# Designing a minibinder against archease

The target is the protein archease from Methanosarcinales, possibly a single domain of it.

Target sequence: MHYVTNKSGYEYLPHIADARFIAYGSTLEQVFEQAALAMFNVIIDTNVLKPEKTVGISVESTGLDDLLFDYLSELLYLFEVETIIFGHFKVNSINMSNNGYTLDGQASGETTDPEKHCFDCEVKAVTYHQLTIEKKENGYCAHVIVDT

Starting minibinder: LHKRIYKVIKNIVDRLPDPGLRRRGRAVVRRYEGDPTLDDLFRLLDEIEPIVGQELDALIASPDDSQDARDARRQVAAEQKTLKRLRDRLREEQ

Predicted structure:
């Protein structure tokens, strides 16, 4: 197939910058904690953050992958809308119910302060793209892509 | 707050799979660029929610059962919930 040469040009497409990570642990709770830590380390070096403010986290979803998506999305919403940058994550429990999964936990960090916090990269969204949680020999492994 | 919510809405529109709906959404979003007022954000939501709803309806009705199609449907459904949550959050400011 060849093109007629009376039309030529180019266009810039939206740039999709992604960050990809795996999170692993012996329990699902640990995997979720590590996924949250990985996502926030895209935004800022979490080691510089002190646990000055703690927020309770409660999410409910029909599938386990949906639960991970919703957990990370809740944290991102709180960061973006409620101006809390997190660096410490505790997942107390992940429970299976008749209608899916529930997660109870907490996240700790600081109120965002442009004089203090130097954000490396924007995370625009958690995505379902290639989102997986797999049982491994000695635990679990989650694969996550976030839109940057 | 206003700029942060505007940014979340803009990013949702930029991820819309359908190019026509994405283009319509971007045109709306551009009208409120800058320092949107509280009223501007309510108007923005009034215009964006139906566009995201139309995308979701099309994805639900689609016979495409690929993983990519299922992922897109789940993503847009989650983003629709976020828009509703943002509206509730703005009501707290009234």
């Amino acid at each position: 197939m060849h093109y007629v040469t009376n039309k030529s040009g180019y266009e810039y497409l939206p740039h999709i910058a992604d960050a990809r990570f795996i999170a692993y642990g012996s329990t699902l709770e640990q995997v979720f904690e590590q996924a949250a830590l990985a996502m926030f380390n895209v935004i800022i070096d979490t080691n510089v953050l002190k646990p000055e403010k703690t927020v309770g986290i409660s999410v409910e979803s029909t599938g386990l992958d949906d639960l991970l998506f919703d957990y990370l999305s809740e944290l991102l919403y709180l960061f973006e809308v409620e101006t809390i940058i997190f660096g410490h994550f505790k997942v107390n429990s992940i429970n299976m119910s008749n209608n899916g999964y529930t997660l109870d936990g907490q996240a700790s960090g600081e109120t965002t302060d442009p004089e203090k916090h130097c954000f490396d990269c924007e995370v625009k969204a958690v995505t379902y793209h290639q989102l997986t949680i797999e049982k491994k020999e000695n635990g679990y492994c989650a694969h996550v892509i976030v839109d940057t | 707050l206003h700029k942060r919510i505007y940014k979340v809405i803009k990013n949702i529109v930029d991820r819309l799979p359908d190019p026509g709906l994405r283009r319509r959404g971007r045109a709306v979003v551009r009208r409120y660029e800058g320092d949107p007022t509280l009223d501007d954000l309510f108007r923005l939501l009034d215009e964006i929610e139906p566009i995201v709803g139309q995308e979701l309806d099309a994805l639900i009705a689609s016979p495409d059962d690929s993983q990519d199609a299922r992922d897109a449907r789940r993503q847009v459904a989650a983003e629709q919930k976020t828009l509703k949550r943002l509206r509730d959050r703005l009501r707290e400011e009234q």

All structures and outcomes here are computed rather than measured, and real binding may differ.

## Candidate 1

The binder receives p.Arg15Thr and p.Arg85Glu. Arg15, in helix 1, touches target Ala125 and pairs with Asp147; Arg85, in helix 4, pairs with target Glu74 and rests against Tyr77. Predicted affinity is far lower, so the start remains the working design. No reliable complex emerges. Glu85 might repel target Glu74, but the edits cannot be separated.

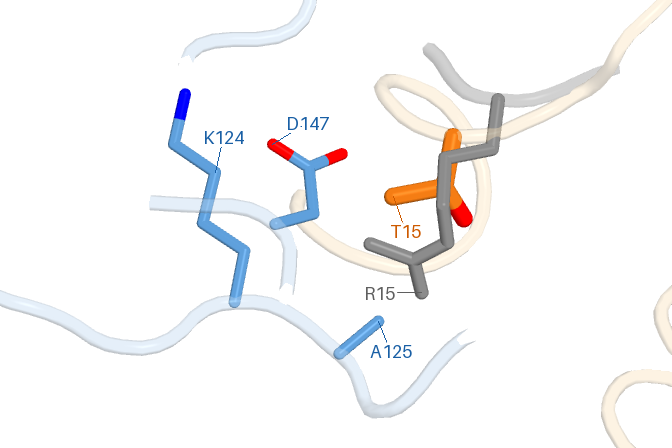
The p.Arg15Thr edit by target Lys124, Ala125 and Asp147, with the old side chain gray, the new orange and target residues blue. Only one of the repeated predictions is pictured each time, with dashes for its possible hydrogen bonds; the text follows the consensus of the predictions, so the two can differ.

## Candidate 2

Helix 4 takes p.Arg74Pro and p.Arg89Pro. Arg74 forms salt bridges with target Asp65 and Asp66 and touches Tyr128, while Arg89 pairs with target Glu82. The edits are predicted to diminish binding and are dropped. Pro74 still meets target Tyr128 and Pro89 meets Val81, but their salt bridges are gone, and proline may also distort the helix.

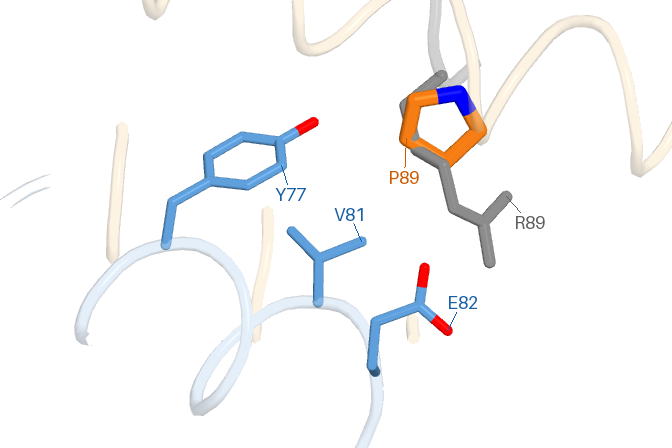
The p.Arg89Pro edit with target Tyr77, Val81 and Glu82.

## Candidate 3

Here p.Arg74Ile and p.Arg85Ser replace the binder's partners for target Asp65, Asp66 and Glu74. By the model, this candidate is much less likely to bind, and it is discarded. It cannot be placed dependably on the target, plausibly because neither new residue complements those acids.

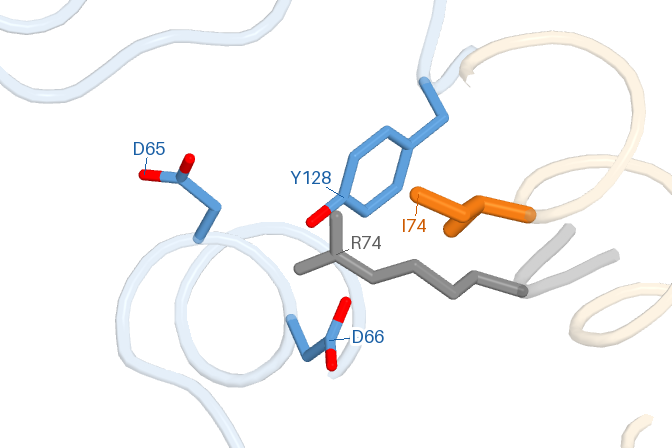
The p.Arg74Ile edit with target Asp65, Asp66 and Tyr128.

## Candidate 4

Alone, p.Arg15Glu reverses the binder charge facing target Asp147. Predicted affinity is about the same, and the working design keeps arginine. Glu15 sits near the like-charged aspartate at no evident cost, suggesting that this salt bridge contributes little.

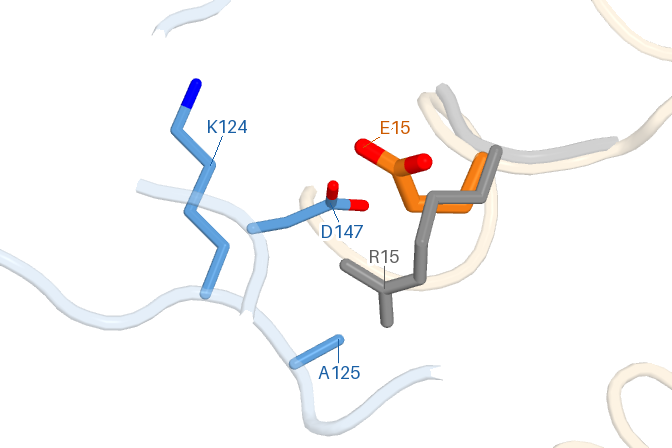
The p.Arg15Glu edit with target Lys124, Ala125 and Asp147.

## Candidate 5

In helix 1, p.Lys7Pro replaces a lysine that bridges target Glu80 and Glu122. The model makes this candidate less likely to bind, so lysine stays. Pro7 has no lasting target contact, though binder Val8 now reaches target Glu80. Lost charge pairing, a disturbed helix or both could be responsible.

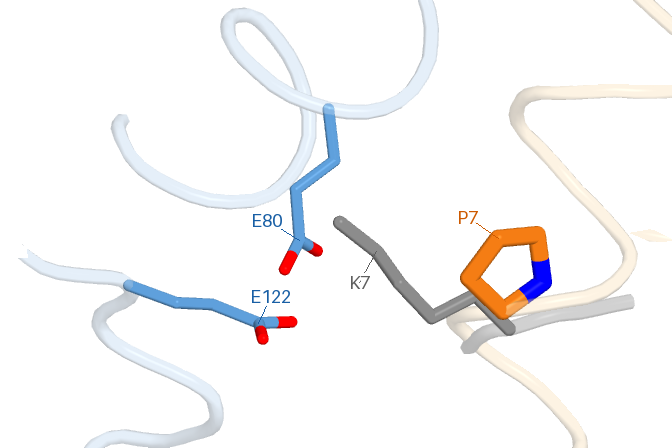
The p.Lys7Pro edit with target Glu80 and Glu122.

## Candidate 6

The edit p.Arg4Lys changes a helix 1 residue that hydrogen-bonds to the backbone of target Glu80 and touches Thr83. Predicted affinity is lower, and the edit is set aside. Lys4 lies against both target residues but lacks the hydrogen bond. Charge alone seems insufficient; arginine's reach and branched hydrogen-bonding tip probably matter.

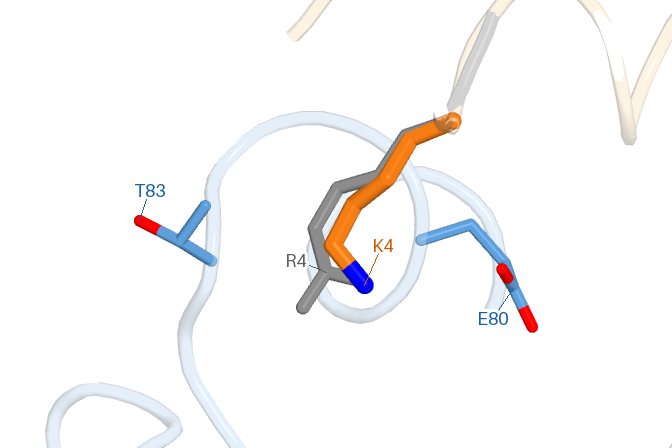
The p.Arg4Lys edit with target Glu80 and Thr83, the old binder superimposed on the new pose.

## Candidate 7

Helix 4 receives p.Arg74Met and p.Leu86Ala. Arg74 engages target Asp65, Asp66 and Tyr128, and Leu86 leans on target Tyr77. Together they are predicted to diminish binding sharply, and neither is kept. Met74 retains the tyrosine contact without the salt bridges, while Ala86 only grazes its tyrosine. Binder Lys7 also loses target Glu80, so the disruption appears to spread.

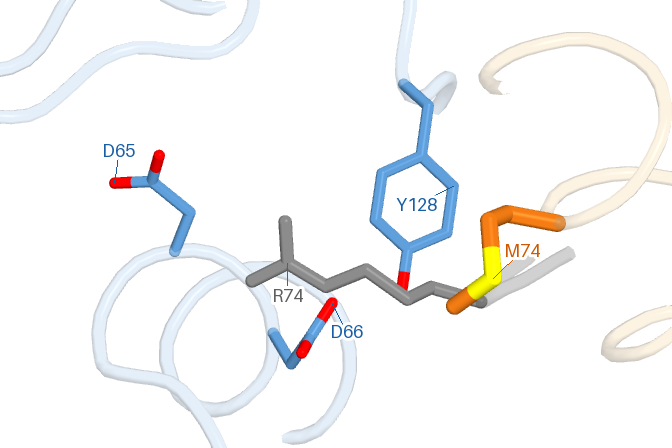
The p.Arg74Met edit with target Asp65, Asp66 and Tyr128.

## Candidate 8

This candidate combines p.Arg26Lys, at a helix 2 position without steady target contact, and p.Arg89Tyr, at the partner of target Glu82. It is less likely to bind, by the model, and is dropped. Lys26 stays out of the interface, and Tyr89 settles against target Val81. That nonpolar contact may be a poor trade for the salt bridge, although neither edit is isolated.

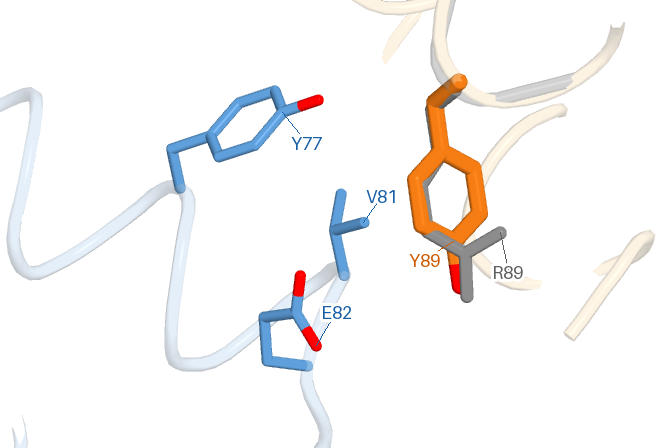
The p.Arg89Tyr edit with target Tyr77, Val81 and Glu82.

## Candidate 9

Next, p.Arg73Ile alters a helix 4 residue with no sustained target contact. Predicted affinity is higher, and this becomes the working design. Ile73 does not engage the target either, so contacts leave the gain unexplained; an effect within the binder is possible.

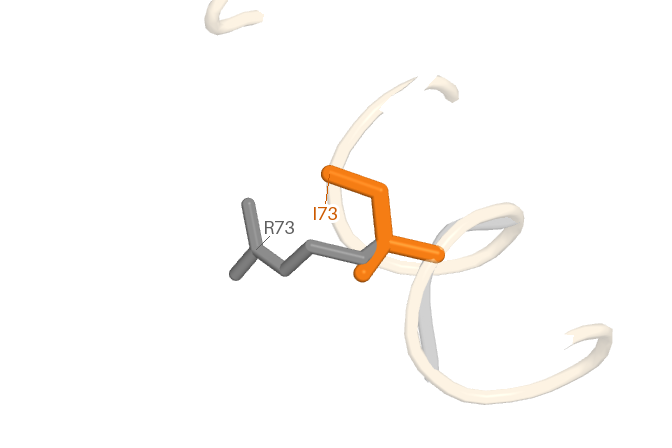
The p.Arg73Ile edit, with no target residue near enough to draw.

## Candidate 10

The edits p.Tyr6His in helix 1 and p.Glu92Gln in helix 4 affect residues without persistent target contacts. Predicted affinity is essentially unchanged, and candidate 9 remains the working design. Neither replacement joins the interface, which fits the neutral result.

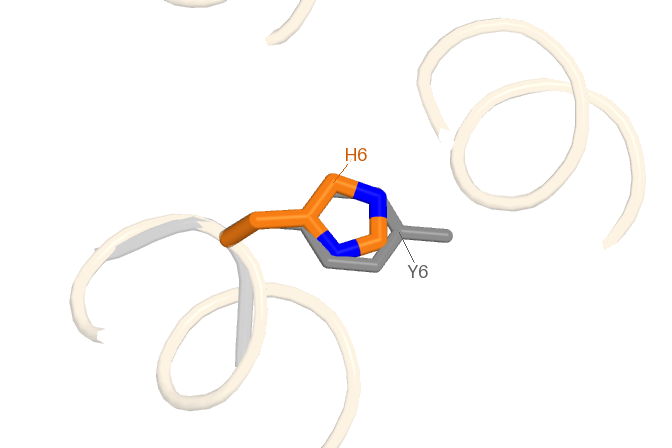
The p.Tyr6His edit, with no target residue within drawing range.

## Candidate 11

Helix 2 takes p.Arg23Ala and helix 3 takes p.Leu41Gly, both at positions without steady target contact. The pair is predicted to boost binding and joins Ile73 in the working design. The smaller residues also stay clear of the target. Contacts offer no explanation, and neither edit can be credited alone.

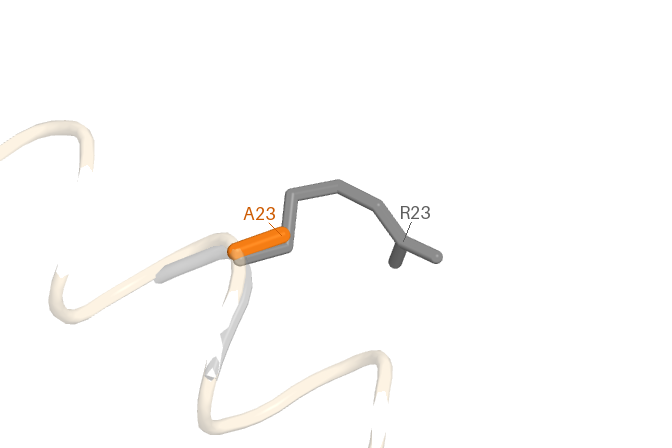
The p.Arg23Ala edit, with no target residue close enough to show.

## Candidate 12

Glutamates enter helices 2 and 3 through p.Ala23Glu and p.Gln54Glu, where neither old residue holds the target. The candidate is about as likely to bind, by the model, so the working design stands. Both glutamates remain outside the interface, which may be why an acidic target surface tolerates them.

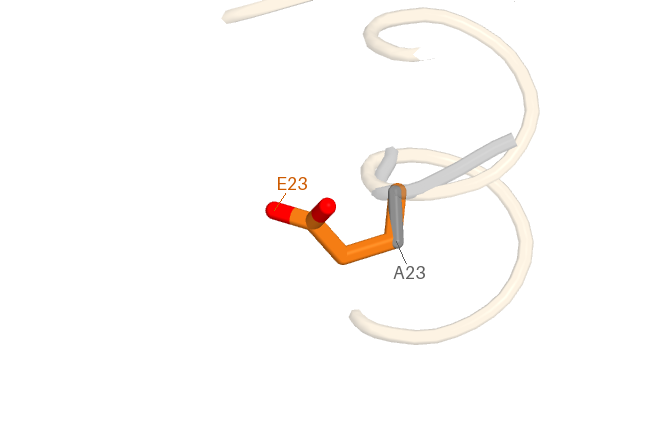
The p.Ala23Glu edit, with no target residue nearby to draw.

## Candidate 13

In helix 4, p.Ala78Met enlarges a residue that sits against target Phe69. Predicted affinity comes out lower, and alanine is retained. Met78 touches target Phe69 and Asp70, but binder Arg4 and Lys7 lose packing against target Glu80 and Glu122, respectively. The extra bulk may shift the binder enough to loosen helix 1.

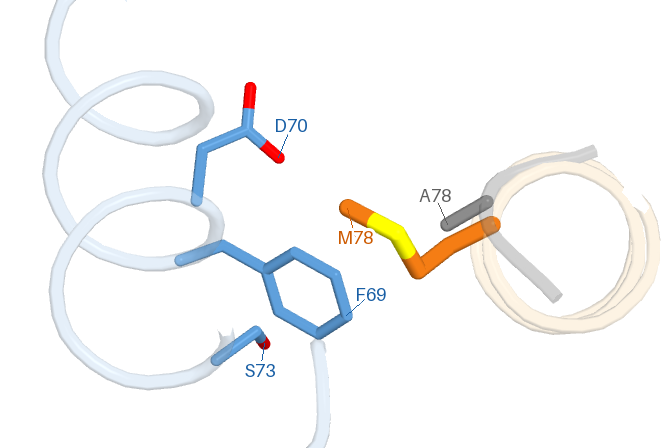
The p.Ala78Met edit with target Phe69, Asp70 and Ser73.

## Candidate 14

Helix 4 now takes p.Gln75Arg and p.Leu86His. Gln75 hydrogen-bonds to the backbone of target Val126 and Tyr128 and touches Phe69 and Thr127; Leu86 meets target Tyr77. The model makes this candidate far less likely to bind, and it is discarded. His86 hydrogen-bonds to Tyr77, but Arg75 merely brushes Phe69 and Tyr128. Binder Arg4 and Asn11 also lose hydrogen bonds to target Glu80 and Glu122, suggesting a poorer fit across both helices.

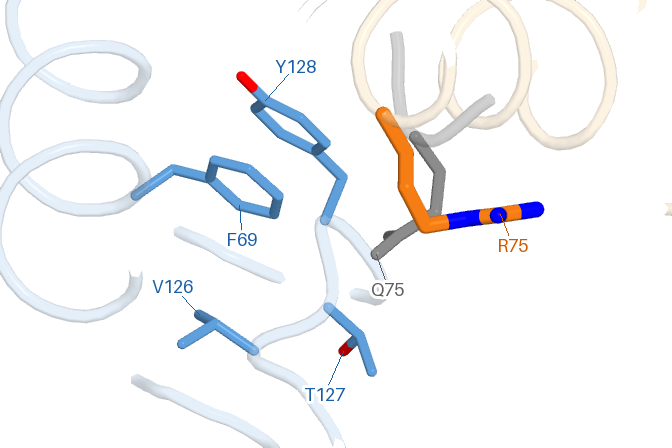
The p.Gln75Arg edit with target Phe69, Val126, Thr127 and Tyr128.

## Candidate 15

Here p.Arg4Lys accompanies p.Arg89Tyr. In the working design, Arg4 hydrogen-bonds to the backbone of target Glu80 and Val81, and Arg89 pairs with target Glu82. The combination is predicted to diminish binding and is not kept. Lys4 touches only target Thr83, and Tyr89 meets Val81. The missing polar interactions are a likely cause, consistent with candidates 6 and 8.

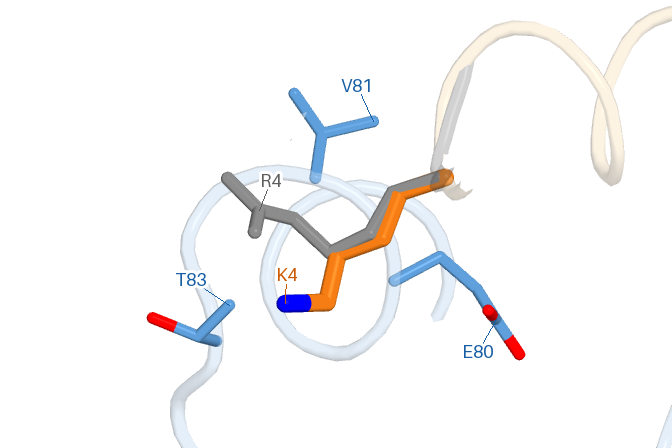
The p.Arg4Lys edit with target Glu80, Val81 and Thr83.

## Candidate 16

The binder receives p.Leu1Arg and p.Arg85Met. Leu1, in the terminal loop, skims target Val81, while Arg85 engages target Glu74 and Tyr77. Predicted affinity is lower, leaving the working design in place. Arg1 gains a salt bridge to target Glu82, and Met85 keeps Tyr77 but loses Glu74. A charge pair at a mobile terminus may not compensate for one anchored on a helix.

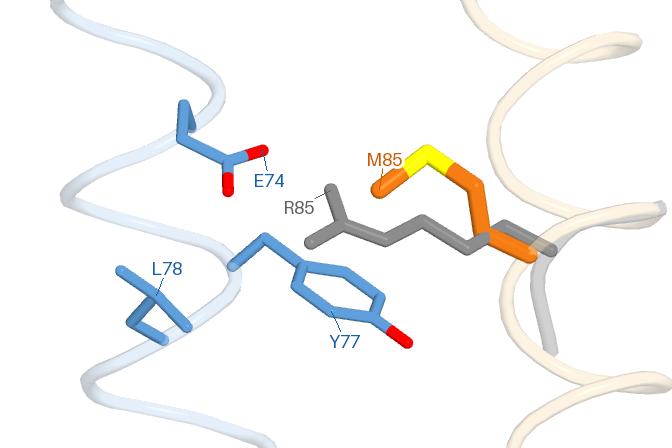
The p.Arg85Met edit with target Glu74, Tyr77 and Leu78.

## Candidate 17

With p.Arg4Tyr and p.Arg89Ala, the binder changes its partners for the backbone of target Glu80 and Val81 and the side chain of Glu82. These edits are predicted to diminish binding greatly and are dropped. Tyr4 lies against target Tyr77, Glu80 and Val81 without hydrogen bonds, and Ala89 scarcely reaches Tyr77. Binder Asn11 and Arg15 lose hydrogen bonds too, so packing apparently cannot replace this polar network.

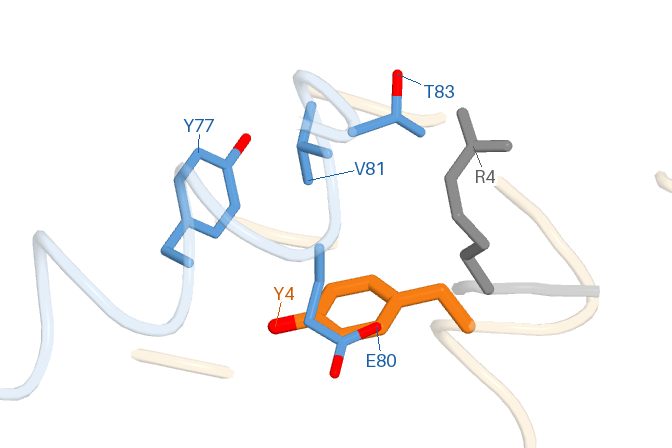
The p.Arg4Tyr edit with target Tyr77, Glu80, Val81 and Thr83.

## What the predictions favor

The best design is candidate 11, carrying p.Arg23Ala, p.Leu41Gly and p.Arg73Ile. Its predicted affinity is far higher than the start's and its interface is confidently modelled, though none of these positions steadily touches the target.

Final sequence: LHKRIYKVIKNIVDRLPDPGLRARGRAVVRRYEGDPTLDDGFRLLDEIEPIVGQELDALIASPDDSQDARDAIRQVAAEQKTLKRLRDRLREEQ

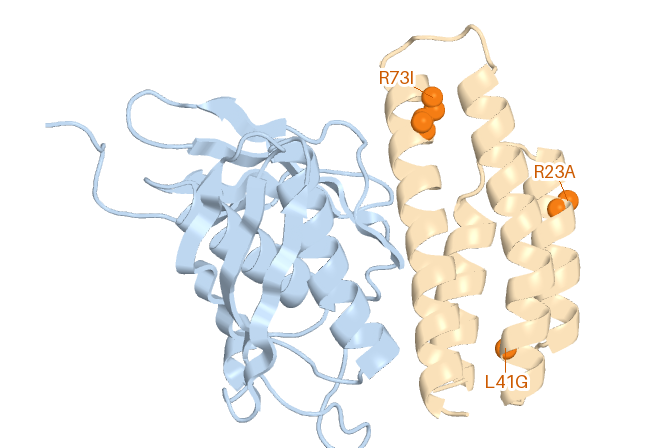
The final complex, with the target pale blue, the binder pale orange and side chains differing from the start as orange spheres.

The predictions favor positive side chains on helices 1 and 4 facing the target's acids: Lys7 at target Glu80 and Glu122, Arg74 at Asp65 and Asp66, Arg85 at Glu74, and Arg89 at Glu82. Evidence for those arginines comes only from paired edits. Binder position 4 prefers arginine even over lysine, apparently for backbone hydrogen bonding, whereas position 15 tolerates charge reversal.

Around the target's aromatic residues, the model favors small Ala78 against Phe69 and, again from paired edits, nonpolar Leu86 against Tyr77 and Gln75's amide at the backbone beside Tyr128. The predictions argue against prolines in the contacting helices, bulk at position 78, and trading the favored polar interactions for nonpolar packing.